Mutating a minibinder against human lymphocyte antigen 86

The target is human lymphocyte antigen 86: GGGGKAWPTHVVCSDSGLEVLYQSCDPLQDFGFSVEKCSKQLKSNINIRFGIILREDIKELFLDLALMSQGSSVLNFSYPICEAALPKFSFCGRRKGEQIYYAGPVNNPEFTIPQGEYQVLLELYTEKRSTVACANATIMCS

The starting minibinder is: ALELFLEFFKGKDYEIIEDDDGIFVYIYLDNGDDYFEAELIYDEDADDDDDVYYPKFDIRYRRR

Backbone model:
Amino acid sequence: GGGGKAWPTHVVCSDSGLEVLYQSCDPLQDFGFSVEKCSKQLKSNINIRFGIILREDIKELFLDLALMSQGSSVLNFSYPICEAALPKFSFCGRRKGEQIYYAGPVNNPEFTIPQGEYQVLLELYTEKRSTVACANATIMCS
Amino acid sequence: ALELFLEFFKGKDYEIIEDDDGIFVYIYLDNGDDYFEAELIYDEDADDDDDVYYPKFDIRYRRR
Repeated sequence: GGGGKAWPTHVVCSDSGLEVLYQSCDPLQDFGFSVEKCSKQLKSNINIRFGIILREDIKELFLDLALMSQGSSVLNFSYPICEAALPKFSFCGRRKGEQIYYAGPVNNPEFTIPQGEYQVLLELYTEKRSTVACANATIMCS
Repeated sequence: ALELFLEFFKGKDYEIIEDDDGIFVYIYLDNGDDYFEAELIYDEDADDDDDVYYPKFDIRYRRR
């Protein structure tokens, strides 16, 4: 990466016509992420793998995702991952110092990525606004 | 921004609702029970001297 200390850039997808890269924006740790299938036409319930070490208990856990194109904000996606009355994952309720490893489906909408270059900021955080994971990603769809 | 947003969901079942509370797009999932609700918003900090405002969609997961 450029100036200063930066985590390595990771490749999620490099199939024909779709490139997805990410880099942790959490200064304290890198993390692992992969998807089972890469496609411009994203089907629902894609399978992912995700691993990280917790620095805080996760009583509640939220996902925020901001998508930008050509310097303009396009959408902001919010999802309460660990909270009452919502689908829960096996890692909900884990404590500071534990490692999360998740391999399985997520509930994603079906969509088709239009041609273009996109920037994504993704953050997982607790109810106290403590960051669990942070990623800067680039999506290039030709 | 609305045109690009809708291109992501081109060909999918969605519904656009305009009312006194705003503009909403409902995107229905294949399982029939769940959907995404996308609200057109302007940045909460729109009065922070930004020279450029970009409207965006705030998307939430919902169950029936």

Nothing here has been tested at the bench, so every structure and every effect on binding is a prediction.

The first variant, Phe8Leu/Tyr54Phe, is predicted to bind worse than its parent, the starting design. In the binder's helix, Phe8 sits among target Leu67, Phe111, Pro114 and Tyr118, while loop residue Tyr54 rests on target Ser72. The variant has no reliable placement on the target. Leucine may be too small for that hydrophobic patch, though the lost hydroxyl at 54 could also matter.

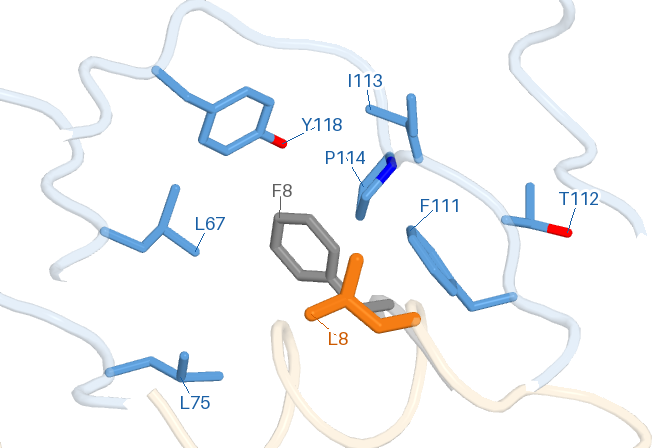
Phe8Leu, with the old side chain gray, the new one orange, and target residues including Leu67, Phe111 and Tyr118 blue. Here and below, any dashes link polar atoms that lie close in one sampled model; the text counts only contacts that most of the models share.

Pro55Asn/Asp58Asn is predicted to be neutral and is not kept. Binder position 55 only grazes the target either way. Asn58 hydrogen-bonds to target Asn76, which the aspartate hardly reached, but the variant shows no net gain.

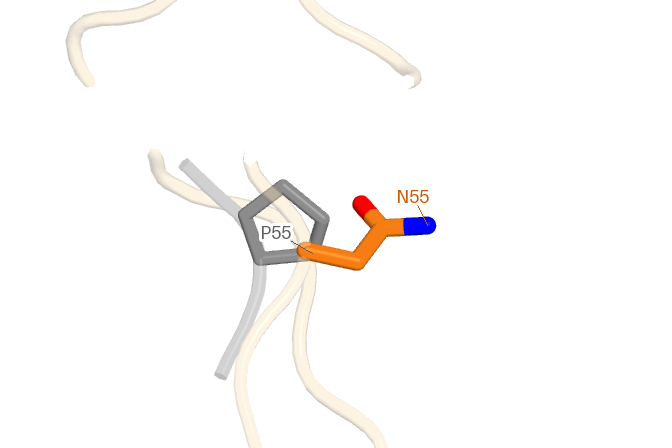
Pro55Asn, with no target residue near enough to draw.

Asp58Phe/Ile59Leu comes out ahead in the prediction and becomes the parent. Both positions lie on the binder's fourth strand, which pairs with a target strand through backbone hydrogen bonds. Phe58 replaces a barely engaged charge with a ring against target Ser78 and Pro80. As the binder shifts, Leu59 keeps target Phe77, trades Leu75 for Tyr79, and retains the backbone bond to Ser78 but not Asn76. Better nonpolar packing is a plausible cause, but neither mutation is isolated.

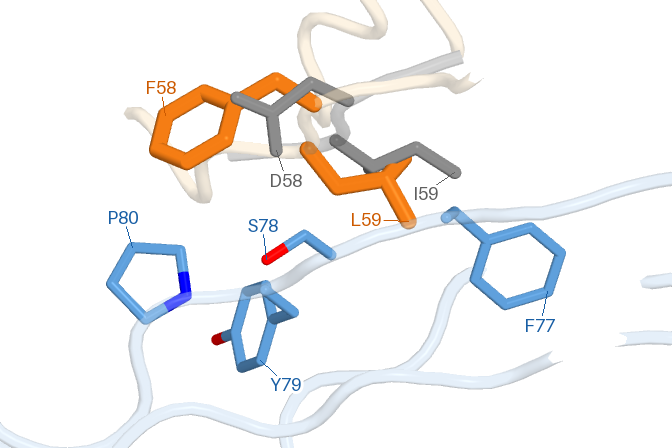
Asp58Phe/Ile59Leu beside target Phe77, Ser78, Tyr79 and Pro80, with the old binder overlaid on the new pose.

Leu4Arg/Lys12Gln is predicted to be strongly deleterious. In the parent, helix residue Leu4 lies against target Val74 and Leu75, and loop residue Lys12 forms a salt bridge with target Glu110. No convincing complex emerges, perhaps because one mutation puts a charge on a greasy surface while the other removes a complementary charge.

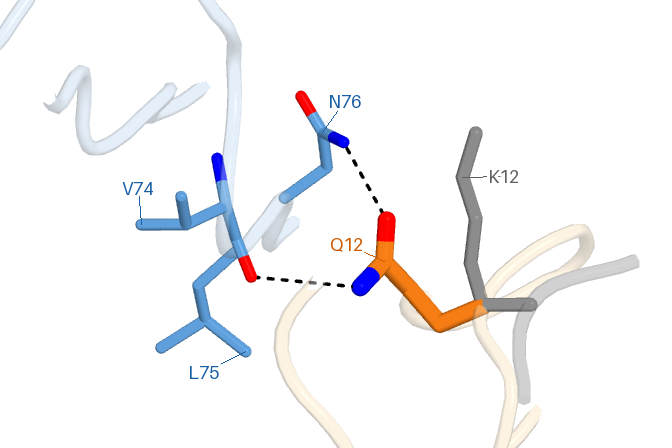
Lys12Gln with target Val74, Leu75 and Asn76, the old binder overlaid on the new pose.

With Leu29Phe/Lys56Tyr/Leu59Val, the prediction is about level, so the parent stays. In a binder loop, Phe29 extends the leucine's contact with target Pro109 to Asn107 and Asn108. On the fourth strand, Tyr56 keeps target Asn76 but loses Ser78, and the shorter Val59 keeps Phe77 but loses Tyr79. Gains in the loop may be offset along the strand.

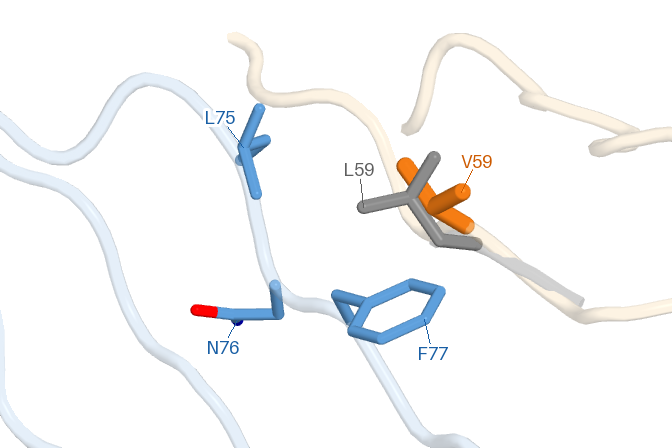
Leu59Val near target Leu75, Asn76 and Phe77, with the old binder superimposed.

Phe9Lys/Lys12Arg/Asn31Gln is far inferior by the score. The parent's Phe9 covers target Pro109 and Phe111, whereas Asn31 has no lasting contact, and the variant cannot be placed with confidence. Since arginine preserves the charge at 12, my main suspect is lysine replacing a ring on a nonpolar surface.

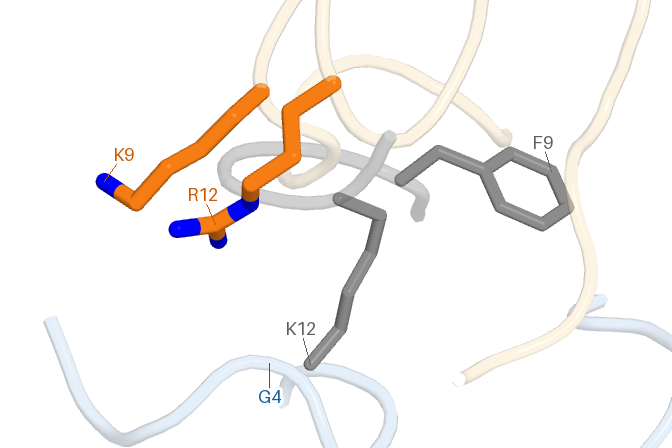
Phe9Lys and Lys12Arg with target Gly4, the old binder overlaid on the new pose.

Phe36Leu/Leu59Tyr/Arg60Lys is predicted to bind about as well as the parent and is set aside. On the binder's third strand, Leu36 holds target Pro109 but gives up Asn107 and Asn108. Tyr59 lies on target Leu75 and Phe77, and Lys60 loses the arginine's salt bridge to target Glu83. The interface seems able to shift around a larger residue at 59 and to manage without that bridge.

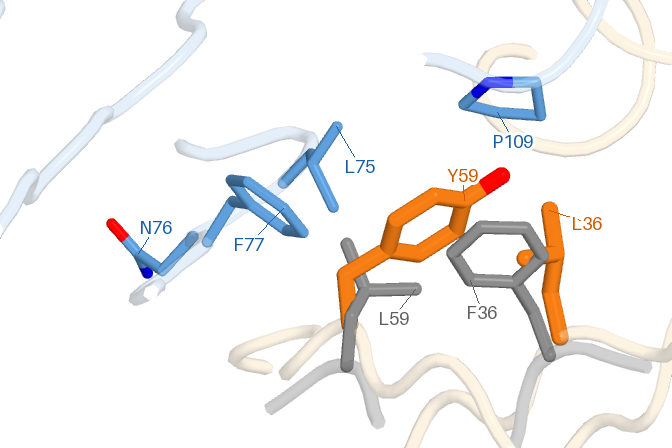
Leu59Tyr and Phe36Leu near target Leu75, Phe77 and Pro109, with the old binder superimposed.

Leu29His/Lys56Tyr/Arg60Tyr comes out even in the prediction, leaving the parent in place. Tyr56 spreads over target Ser73, Val74 and Asn76. However, His29 only brushes the target loop around Pro109, where leucine packed, and Tyr60 exchanges the bridge to target Glu83 for a glancing touch on Phe77. These effects may cancel.

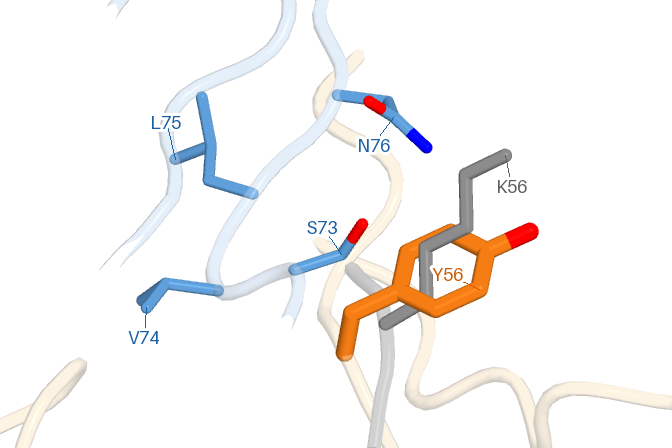
Lys56Tyr along target Ser73 to Asn76, with the old binder superimposed.

Phe8Tyr/Phe36Tyr/Lys56Gly is predicted to destabilize the complex greatly, and no dependable binding mode remains. Binder Phe8 is surrounded by nonpolar target residues, where an added hydroxyl might lack a partner. A hydroxyl on Phe36, beside target Pro109, could pose a similar problem. Glycine at 56 also removes a side chain that touched target Asn76 and Ser78, and may loosen the strand.

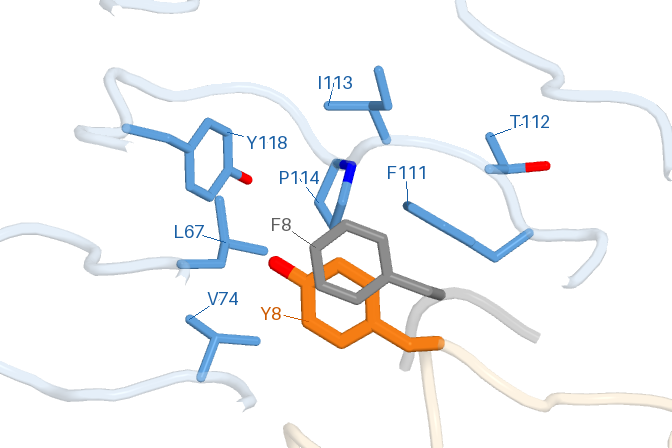
Phe8Tyr among target Leu67, Phe111, Ile113, Pro114 and Tyr118.

Lys12Tyr/Lys56Gln/Leu59Ile falls behind in the prediction. Tyrosine cannot reproduce the salt bridge from Lys12 to target Glu110, and the other mutations alter strand residues facing target Asn76 to Tyr79. Losing two lysines also makes an acidic binder more negative. Without a trustworthy structure, the cause stays open.

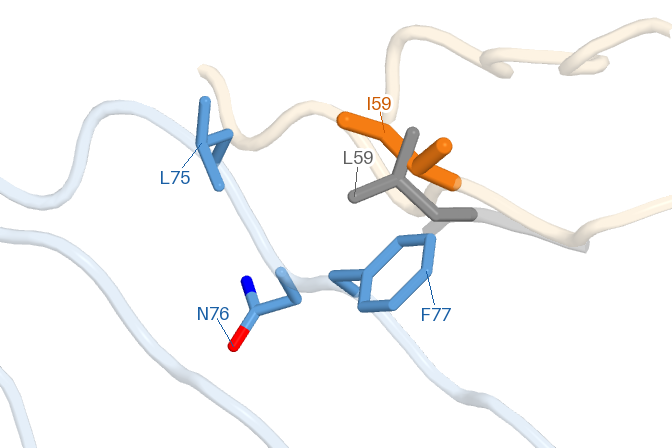
Leu59Ile with target Leu75, Asn76 and Phe77, the old binder overlaid on the new pose.

Asp30Pro/Phe36Leu/Phe58Asp is neutral by the score and is not carried forward. Pro30 removes a negative loop charge near target Glu110 and touches Ser44, while Leu36 contacts target Phe77 and Pro109. Asp58 gives up the ring's packing on target Ser78 and Pro80. Relief of repulsion might balance the lost packing, or each effect may simply be small.

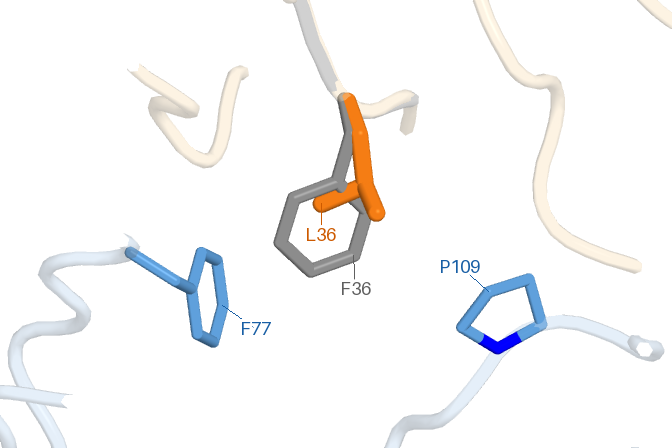
Phe36Leu beside target Phe77 and Pro109, with the old binder superimposed.

Leu29Phe/Asp47Glu/Lys56Tyr is predicted to bind better and becomes the new parent. Phe29 covers target Asn107, Asn108 and Pro109, and Tyr56 lies along target Ser73, Val74 and Asn76. In the shifted complex, binder Asp30 and Asp34 hydrogen-bond to target Ser44 and Asn107, respectively. Glu47 makes no stable contact, so the broad rings are the likelier contributors. The same pair gave no gain alongside Leu59Val, which hints that valine carried a cost.

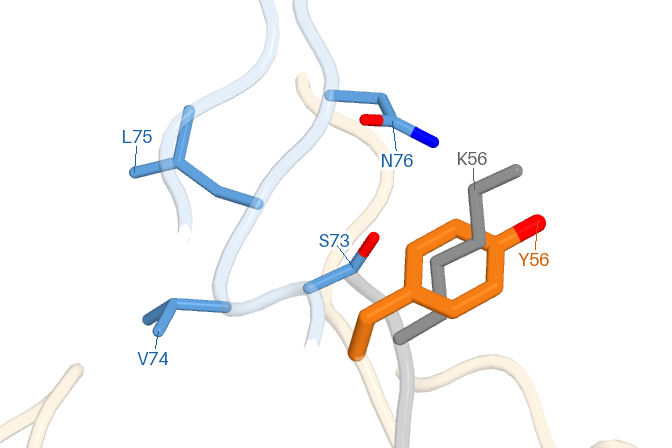
Lys56Tyr against target Ser73, Val74 and Asn76, with the old binder superimposed.

Gly11Asn/Tyr42Pro/Pro55Gly is predicted to be beneficial, and all three mutations pass into the parent. In the loop after the helix, Asn11 offers an amide that hydrogen-bonds to target Thr112, where glycine had no steady contact, and binder Lys10 now touches that threonine too. Position 42 still does not engage the target, and 55 still only skims target Ser73. The new bond is the visible explanation, but moving prolines and glycines can also change backbone preferences.

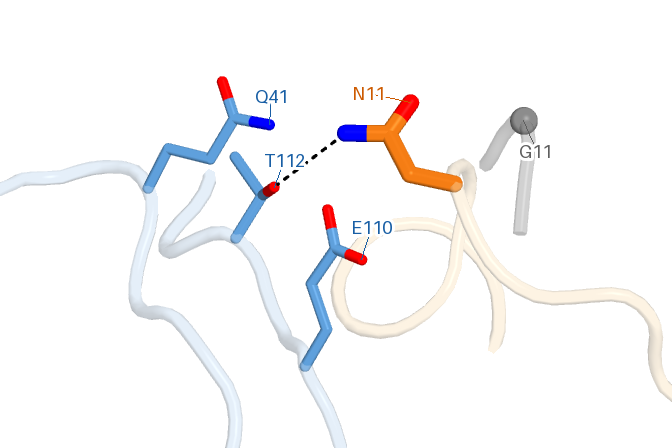
Gly11Asn near target Gln41, Glu110 and Thr112.

The double reversion Asn11Gly/Phe58Asp makes little difference to predicted binding, and the parent is retained. The side-chain bond to target Thr112 disappears and packing on target Asn76 fades, while binder Lys12 regains its salt bridge with target Glu110. That may compensate, and it suggests that neither Asn11 nor Phe58 is indispensable.

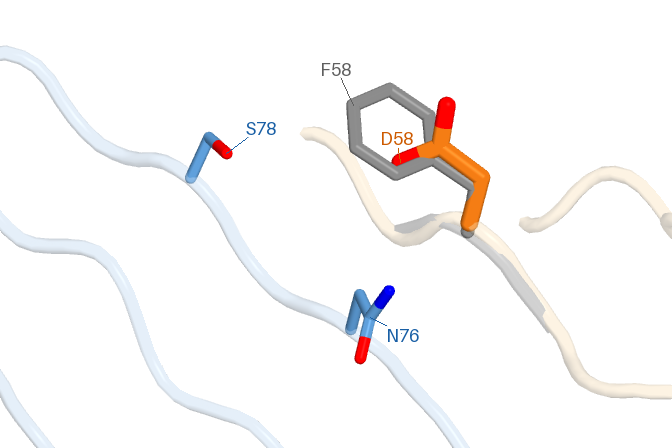
Phe58Asp beside target Asn76 and Ser78.

Asn11Tyr/Phe58Gln, at the same positions, comes out far behind in the prediction, with no credible docked structure. Losing the parent's contacts with target Thr112 and Asn76 does not explain this, since the preceding variant tolerates that. A bulky tyrosine may fit the loop poorly, although Gln58 cannot be cleared.

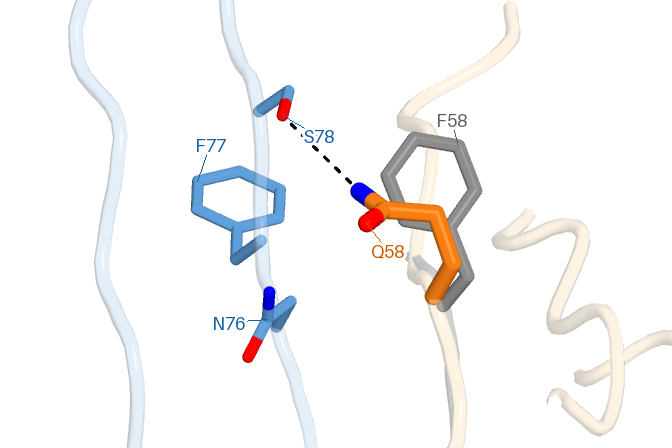
Phe58Gln with target Asn76, Phe77 and Ser78.

Phe58Asp/Leu59Ile is probably inferior by the score and is not adopted. Asp58 scarcely reaches target Asn76, yet Ile59 adds packing on target Leu75 and a backbone bond to Ser78. Elsewhere, binder Tyr61 moves from target Phe77 and Asn107 toward Ser78, Pro80 and Lys88, and binder Leu4 loses target Tyr118. Because Asp58 is tolerated in other variants, this tentatively favors leucine at 59, though the contacts give no clear verdict.

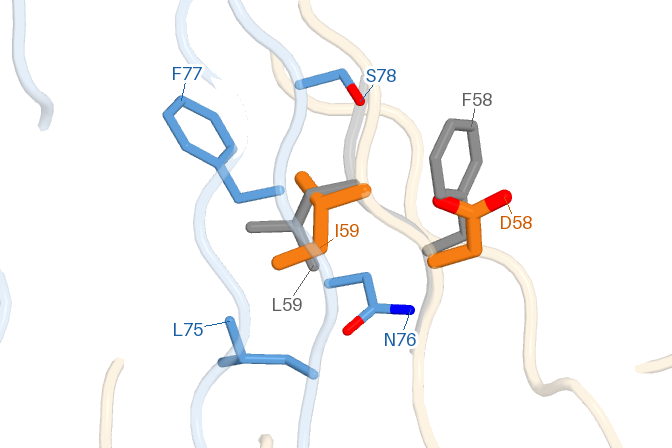
Phe58Asp/Leu59Ile along target Leu75 to Ser78.

Leu4Arg/Phe36Leu/Leu59Val is predicted to destabilize the complex. Arg4 keeps target Val74 and hydrogen-bonds to Ser72 and the Ser73 backbone, but abandons Pro114 and Tyr118. Leu36 loses target Phe77, while Val59 retains it and adds a backbone bond to Ser78. The new polar bonds apparently fail to repay the lost hydrophobic packing.

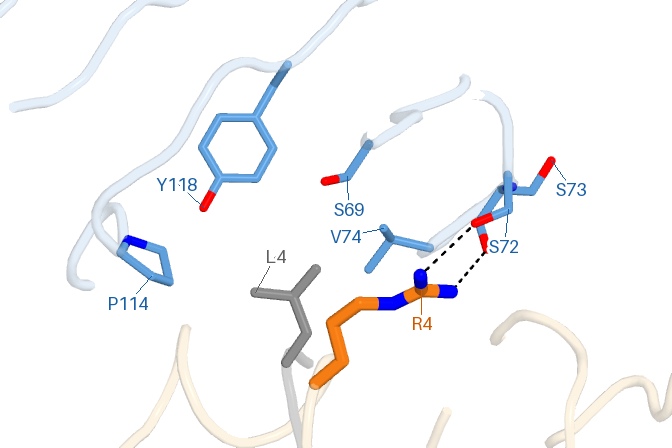
Leu4Arg among target Ser72, Ser73, Val74, Pro114 and Tyr118.

For Glu7Gln/Asn11Gly/Asp30Pro, the prediction is worse binding. Helix residue Gln7 rests on target Pro114 as the glutamate did. Gly11 loses the bond to target Thr112, and Pro30 touches target Ser44 and Glu110 without the aspartate's bond to Ser44. Binder Asp34 also lets go of target Asn107. Gly11 and Pro30 each appear in neutral variants, so the cost may come from losing these bonds together, or from Gln7.

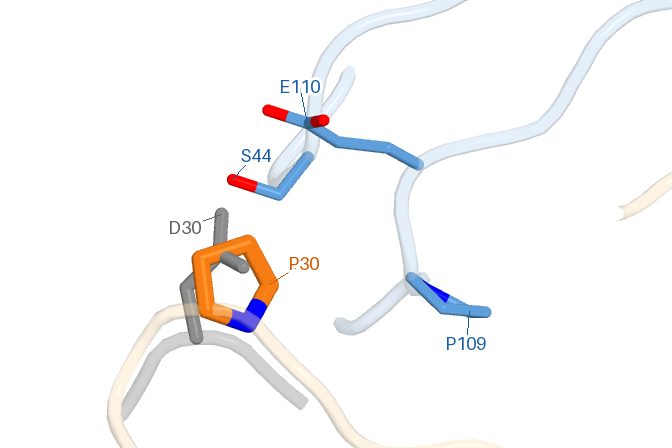
Asp30Pro near target Ser44, Pro109 and Glu110.

The best design overall is therefore the parent carrying Gly11Asn/Leu29Phe/Tyr42Pro/Asp47Glu/Pro55Gly/Lys56Tyr/Asp58Phe/Ile59Leu. It is predicted to bind far better than the start, with moderate confidence in the modelled interface.

Its sequence is: ALELFLEFFKNKDYEIIEDDDGIFVYIYFDNGDDYFEAELIPDEDAEDDDDVYYGYFFLRYRRR

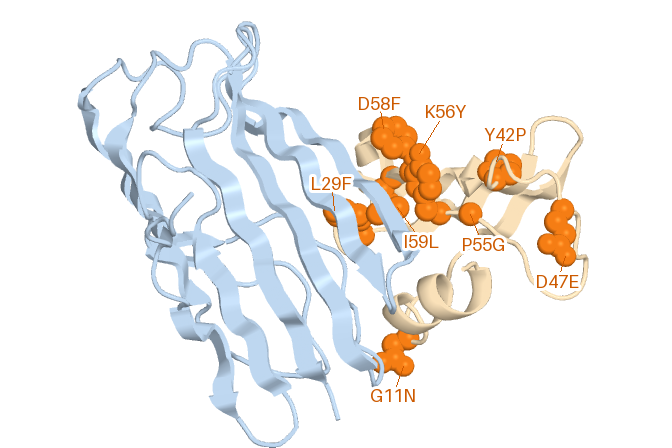
The final complex, with the target pale blue, the binder pale orange, and side chains that differ from the start as orange spheres.

Against this target, the predictions favor a hydrophobic helix face next to a pairing strand. On the helix, binder Leu4, Phe5, Phe8 and Phe9 cover target Leu67, Val74, Leu75, Phe111, Pro114 and Tyr118. On the strand, binder Phe57 and Leu59 make backbone bonds along target Val74 and Asn76, and Tyr61 lies on target Phe77 and Tyr79. Leucine looks the safest choice at 59, while 58 accepts several kinds of side chain.

Around that core, the favored combination has aromatic rings at binder 29 and 56, covering target Asn107 to Pro109 and the strand around Val74, with Phe36 spanning target Phe77 and Pro109. Short polar side chains at 11, 30 and 34 reach target Thr112, Ser44 and Asn107. Lys12, beside target Glu110, is worth keeping, since every variant replacing it fares worse, although its salt bridge is absent from the best design.

The predictions disfavor variants with a positive charge at binder 4 or 9, leucine or tyrosine at 8, tyrosine at 11, or glycine at 56. Each of those arrives with other mutations, so treat them as likely hazards whose individual effects remain untested.